Designing a nanobody against the bacterial ATP synthase epsilon chain

The starting design is a nanobody of 118 residues that lies across several strands of its target, the epsilon chain of bacterial ATP synthase.

Target: MANTLKLEIVTPSAVVYSEDVSLVALPGRQGDMGIYPNHVPLMTKVAAGEVEVTRDGQKEMLAVGEGFAEVTGDRVSILTDMAALEADIDEAKAEEALKAAEDRLKGESLSDEQVIAAEAAAAAALAQLKVKRRNR

Starting design: QVQLQESGGGLVQPGGSLRLSCIASGRTSSLSLMGWFRQVPGKERTFVSGIMLDKGSTLYVNSVKGRFTISRDRAKNTVYLQMNSLKPEDTAVYYCAAADDEYEPTYWGQGTQVTVSS

Folding the sequences together gives this model.
Amino acid sequence: MANTLKLEIVTPSAVVYSEDVSLVALPGRQGDMGIYPNHVPLMTKVAAGEVEVTRDGQKEMLAVGEGFAEVTGDRVSILTDMAALEADIDEAKAEEALKAAEDRLKGESLSDEQVIAAEAAAAAALAQLKVKRRNR
Amino acid sequence: QVQLQESGGGLVQPGGSLRLSCIASGRTSSLSLMGWFRQVPGKERTFVSGIMLDKGSTLYVNSVKGRFTISRDRAKNTVYLQMNSLKPEDTAVYYCAAADDEYEPTYWGQGTQVTVSS
């Protein structure tokens, strides 16, 4: 039995993270979910937020949008519309994205679909800002 | 609770096709995800494909990309897995899986056998 699991975090355009890790903490609506090696198989929704990865005793942070995860004993895969490593987050662009999403929510005559999309964009931008700002 | 019923498995030659179906019944209004796992005897279940029911976003394990297609019919609470260009490596019991928006246990179907042999 391995001390690690393979974590892949993918968006429609790219594989953003692919490493052997010892722990993944996934953001959920009711709190974080920790995934260790040899976890039972499951499929679960992932909230927009921070993913914390423990690799070689060191923690790495990513921001993710809403998505889902599939989990087995030796692998976790996360599908999300947005994923970014802390180092790759542009704080100014995340602030612009948050403002744009908030401005769209102020618009008149929005459909339910438009509200859902704008709220998801805001949550993703907030996740990026939270990751980038956690040491300030 | 939610019940899942798979169908469409069978015996097929390499290069052939099968279409799996999974019908969800019971308390289905909160389901947000459905998908397919497969299990070879002596090994744990592994992910094949999943779909977000509201967005339609899909994920595939690399070994099936381009060959398998997951789709959904929201009106029938059904997901499908179209499996083309089947290989002996695809031989397994295929399980439907479903999940809602919260930290609920994953719901599992009974499994349907797919056998690909020359």

Every structure and binding effect here is predicted by computer, and none is measured. Numbering runs sequentially along each chain and follows no antibody scheme.

The binder's CDR1 and CDR2 loops and its framework cover a largely hydrophobic patch formed by target M43, F68 and L79. Around it, binder K55 forms a salt bridge with target D81, and binder D101 in CDR3 forms another with target K45. Each new design alters the parent, meaning the best design so far, and all substitutions are in the binder.

1. In the computational model, do I51L and Y103T tighten or loosen the complex? Result: They loosen it. Y103 in CDR3 rests against target G28, and I51 in CDR2 grazes target F68, but neither replacement keeps a steady contact. A new salt bridge from binder D54 to target K45 apparently does not compensate. The starting design remains the parent.

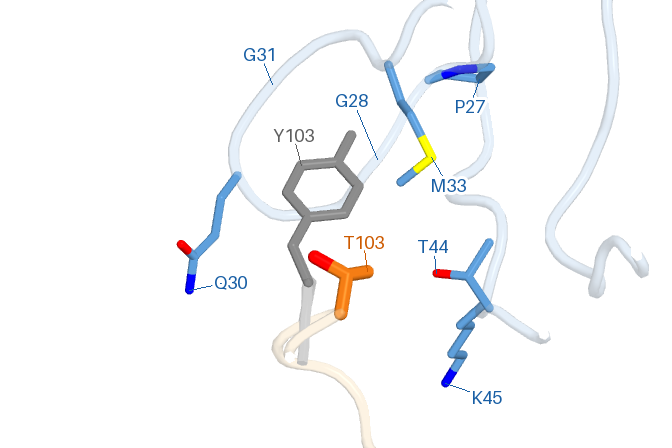
Y103T near target G28, Q30 and M33, with the old side chain gray, the new one orange and target residues blue. Throughout, dashed lines are the polar contacts of just the one model drawn; the text goes by what most predictions agree on, which may be fewer bonds.

2. In which direction do L33A and Y103V shift predicted affinity? Result: Upward, and this design becomes the parent. In CDR1, L33 touches target M43, T44 and F68, while the smaller alanine keeps only F68. Binder A99 now reaches target T44, so trimming the leucine may let CDR3 settle closer. Valine at 103 gives up the contact with target G28, as threonine does, which suggests that contact is dispensable. Neither substitution can be credited alone.

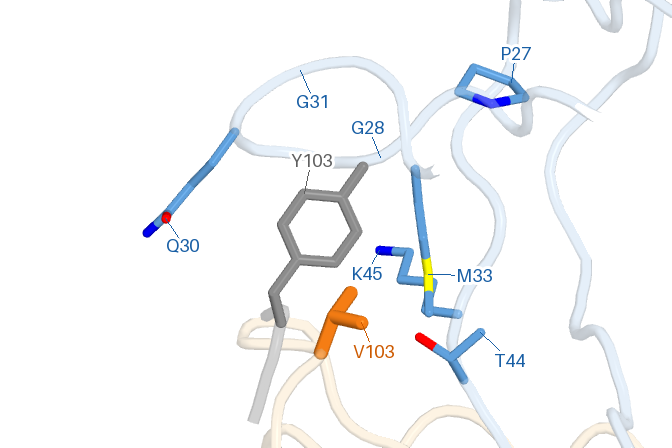
Y103V near target G28, Q30 and M33.

3. How does predicted affinity change with S32E and D101L? Result: It falls sharply, and the model cannot place the binder with confidence. In the parent, S32 of CDR1 leans on target K45, and D101 pairs with that lysine's positive charge. Leucine cannot form this salt bridge, a plausible cause of the drop, although the glutamate may also contribute. The parent stays.

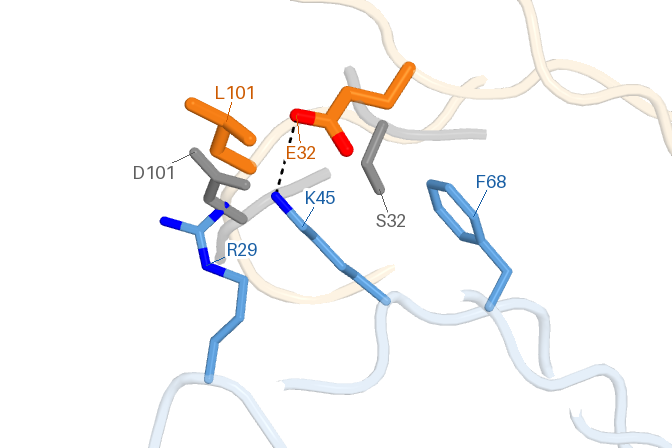
D101L and S32E beside target R29, K45 and F68.

4. Compared with the parent, does the design with S32Y and I51R have improved predicted binding? Result: Yes, and both substitutions are carried forward. Tyrosine keeps serine's contact with target K45, adds packing on target G67 and hydrogen-bonds to the G67 backbone. A glycine leaves the backbone exposed, which suits a long, flat ring with a polar tip. R51 only brushes target F68, as isoleucine does. The contacts point to the tyrosine, but an effect of the arginine cannot be excluded.

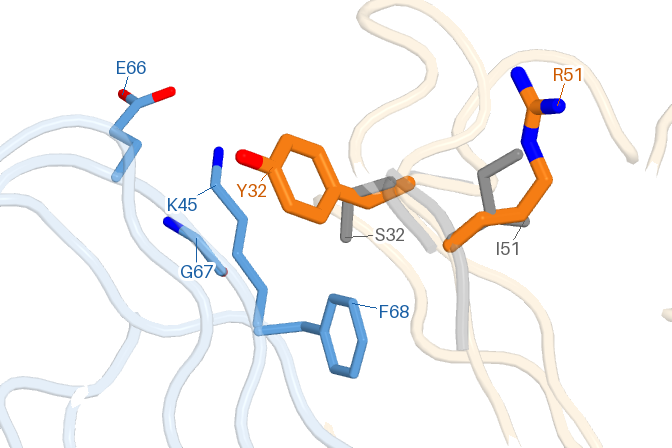
S32Y and I51R beside target K45, E66, G67 and F68.

5. Are L59W and A99L predicted to improve binding, or are they a liability? Result: They are a serious liability, and the parent stays. At 59 in CDR2, tryptophan keeps leucine's contacts with target F68 and L79, adds V10, P12 and T80, and hydrogen-bonds to the V10 backbone. At 99 in CDR3, leucine extends beyond target M43 and T44 to K45 and F68. However, binder M52 loses target F68 and L79, and binder R45 loses target P41. The added bulk may prop the surfaces apart elsewhere.

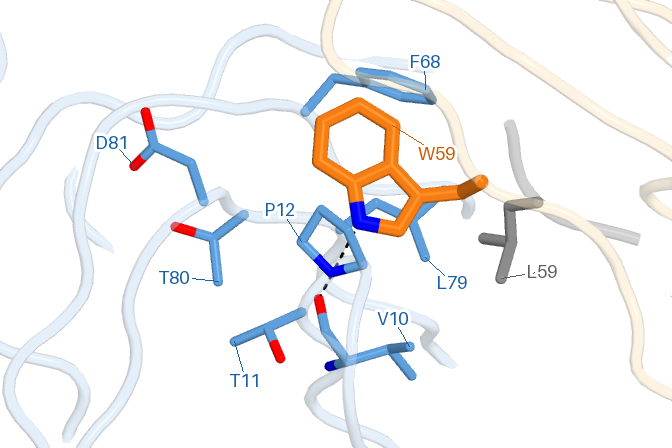
L59W among target V10, P12, F68, L79 and T80.

6. Do Y32K and D100E tighten or loosen the modelled complex? Result: They loosen it greatly, leaving no reliable binding arrangement. Lysine removes the ring that lies on target K45 and G67 and may bring a positive charge close to K45. D100 in CDR3 only skims that same target lysine, so the change at 32 seems the likelier cause. Both substitutions are dropped.

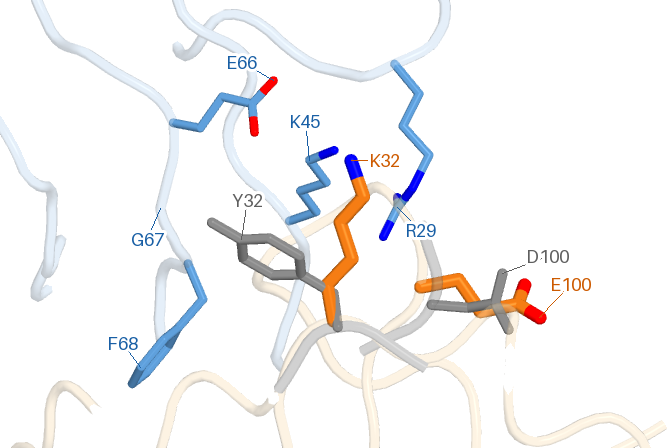
Y32K and D100E, laid onto the parent's pose, near target R29, K45 and G67.

7. Which way do Y32E and E104Y move predicted affinity? Result: Steeply downward, with no trustworthy pose, so the parent is kept. Glutamate might seem a natural partner for target K45, but it lacks tyrosine's flat packing surface and could be repelled by target E66. E104 in CDR3 has only faint contacts with target R29, Q30, M33 and T44, and the effect of replacing it cannot be separated out.

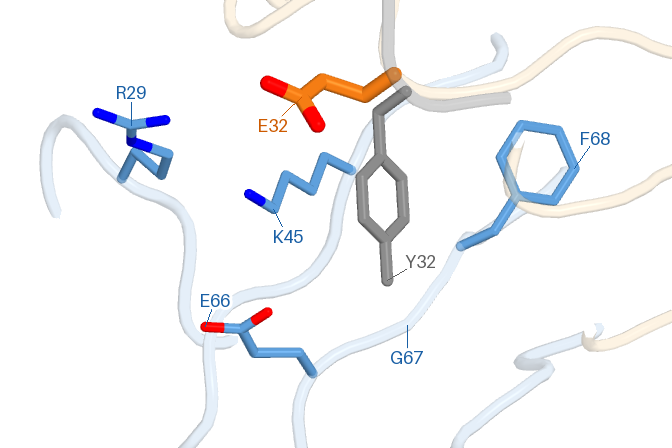
Y32E beside target K45, E66 and G67.

8. What happens to predicted affinity with M34I and G35L? Result: It falls a long way, and the binder's placement becomes uncertain. Both original CDR1 residues make only marginal contact with target M43, so lost contacts explain little. Position 34 typically faces a nanobody's core, and a leucine needs far more room than glycine, so crowding is a possible cause. The parent is unchanged.

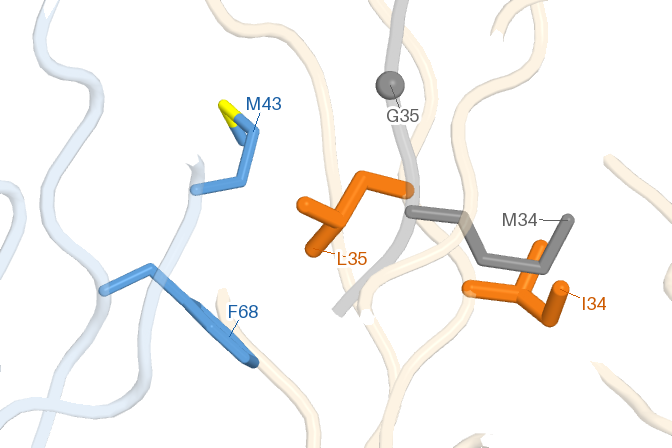
G35L and M34I near target M43 and F68.

9. Does the design with Y32R and A97S bind better than the parent in the model? Result: No, predicted binding declines severely and no dependable pose emerges. Arginine replaces the tyrosine with a positive charge near target K45, while serine puts a hydroxyl where A97 of CDR3 meets the nonpolar target M43. Either could be costly, and neither is kept. Glutamate, lysine and arginine at 32 all accompany large drops, though always alongside a second substitution.

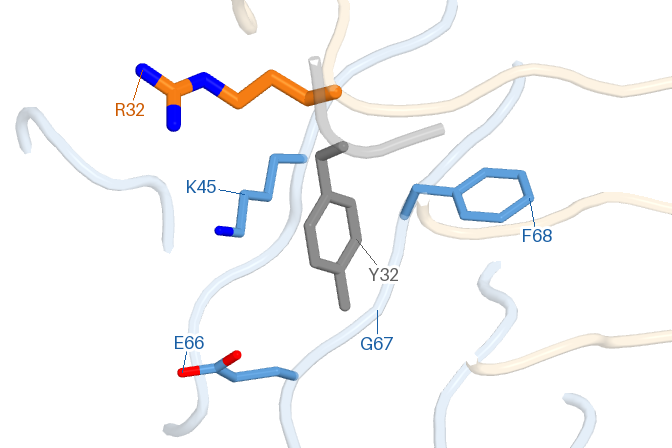
Y32R beside target K45, E66 and G67.

10. Do S57G and T106N help predicted binding or hinder it? Result: They hinder it badly, and the parent stands. S57 in CDR2 sits against target L79, which glycine scarcely reaches. In CDR3, asparagine preserves threonine's hydrogen bond to the target M43 backbone and its contact with target L42, but no longer packs on M43. Threonine's methyl group may therefore matter alongside its hydroxyl, although the extra flexibility of glycine could also hurt.

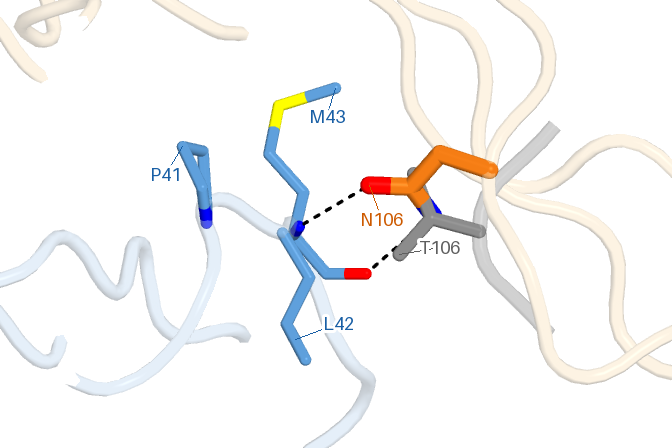
T106N beside target P41, L42 and M43.

11. Is the computed complex tighter or looser with K55Y and L59Y? Result: It is much looser, so both are discarded. Y55 loses the salt bridge to target D81 and lies instead on target I116, A117 and A120. Y59 keeps target F68 and L79, adds P12 and T80, and hydrogen-bonds to T80 and D81. Yet binder M52 and S57 both lose target L79, and binder R45 loses target P41. As with tryptophan, a ring at 59 may gain contacts at its neighbours' expense, and the lost charge pair may add to the cost.

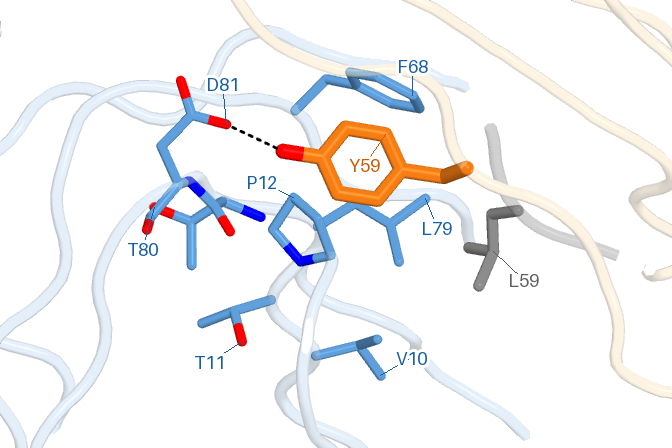
L59Y among target P12, F68, L79, T80 and D81.

12. Do R51I and M52L push predicted affinity up or down? Result: Down, and the parent is retained. Restoring isoleucine at 51 leaves the same faint touch on target F68, and L52 meets target F68 and L79 just as methionine does. Binder S57 slips off target L79, while binder L59 gains target V10. These small shifts do not clearly explain the decline, though flexible methionine may fit better than branched leucine.

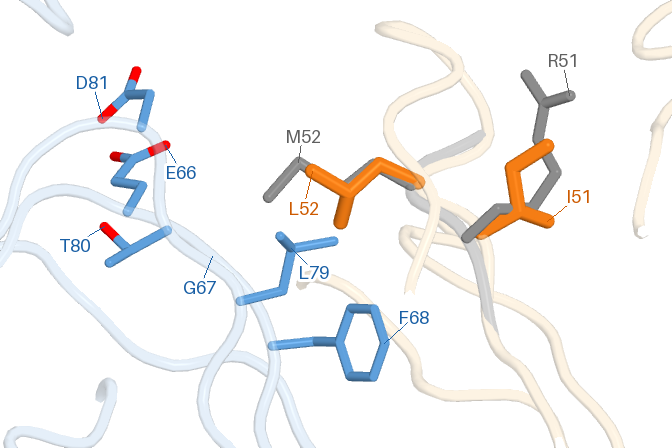
M52L and R51I near target F68 and L79.

13. How does predicted affinity respond to S57P and E102G? Result: It falls, and the parent stays. Proline keeps the contact with target L79 and adds P12, while glycine in CDR3 loses a slight contact with target R29. The contacts offer little explanation. Proline restricts a backbone and glycine frees it, so either could disturb the shape of its loop.

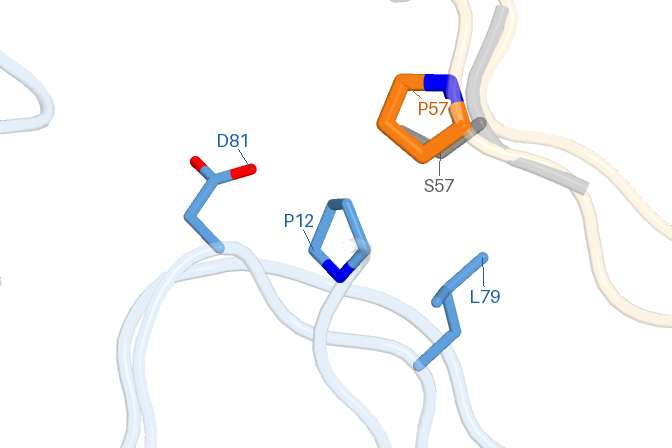
S57P beside target P12, L79 and D81.

14. Is predicted binding better than the parent's with D101W and T106I? Result: No, it is far worse, and neither is adopted. Tryptophan keeps a backbone hydrogen bond to target R29 but trades the salt bridge with K45 for packing on target E66, I116 and A120. Isoleucine has no hydroxyl, and both the hydrogen bond to target M43 and the packing on L42 and M43 disappear. The whole binder shifts, losing its contacts with target G73 and P41, which suggests that one or both original residues help hold it in place.

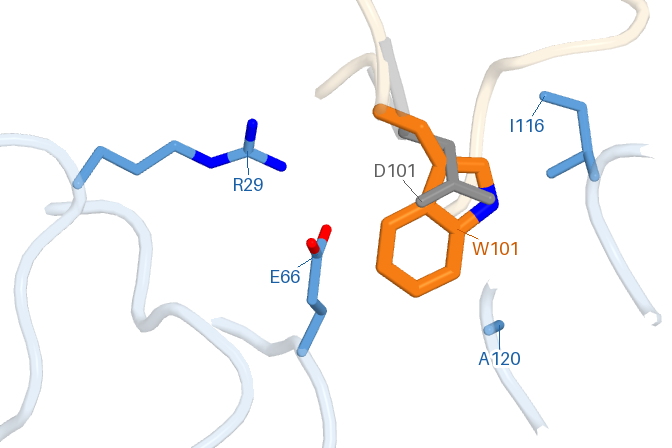
D101W near target R29, E66, I116 and A120, with the parent laid onto the new pose.

15. In the model, are R51L and S57E an asset or a liability? Result: They are a liability, and the parent is kept. Glutamate leaves target L79 for P12 and brings its negative charge close to target D81, where repulsion is likely. Leucine at 51 touches target F68 as lightly as arginine does, so the contacts say little about its share.

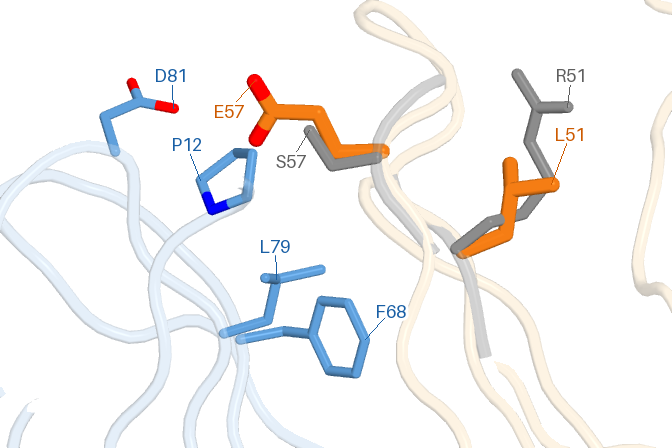
S57E and R51L near target P12, F68, L79 and D81.

The best design overall is design 4, which carries S32Y, L33A, I51R and Y103V. It is predicted to bind far better than the starting design, and its interface is modelled with confidence.

Final design: QVQLQESGGGLVQPGGSLRLSCIASGRTSSLYAMGWFRQVPGKERTFVSGRMLDKGSTLYVNSVKGRFTISRDRAKNTVYLQMNSLKPEDTAVYYCAAADDEVEPTYWGQGTQVTVSS

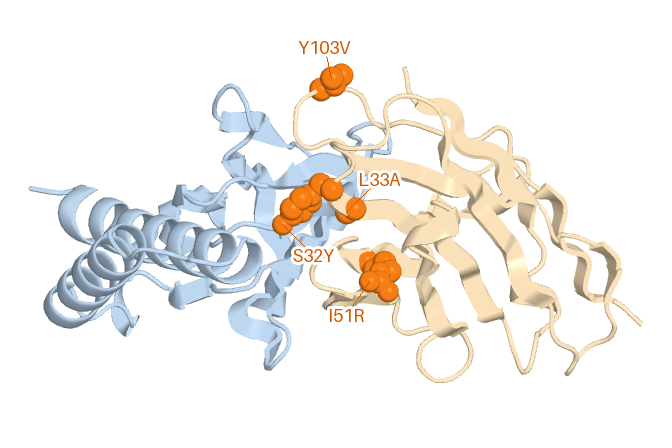
The final complex, with the target pale blue, the binder pale orange and side chains that differ from the start as orange spheres.

For this target, the predictions favor a close, modestly sized cover over the hydrophobic strands. Binder A33, F47, M52 and L59 surround target F68, with M52, S57 and L59 also covering L79. Binder F37, A97 and A99 lie on target M43, and binder R45 and W108 rest on target P41.

At the edges, the predictions favor specific polar partners in the binder: tyrosine at 32 for target K45 and G67, aspartate at 101 for target K45, lysine at 55 for target D81, and threonine at 106 to pack on target M43 and bond to its backbone. Position 103 needs no steady target contact.

They disfavor a charge at binder position 32, an acid at 57 near target D81, aromatic rings at 59, added bulk at 35 or 99, and hydrophobic replacements for the salt bridges. Because the substitutions come in pairs, each of these preferences is an inference.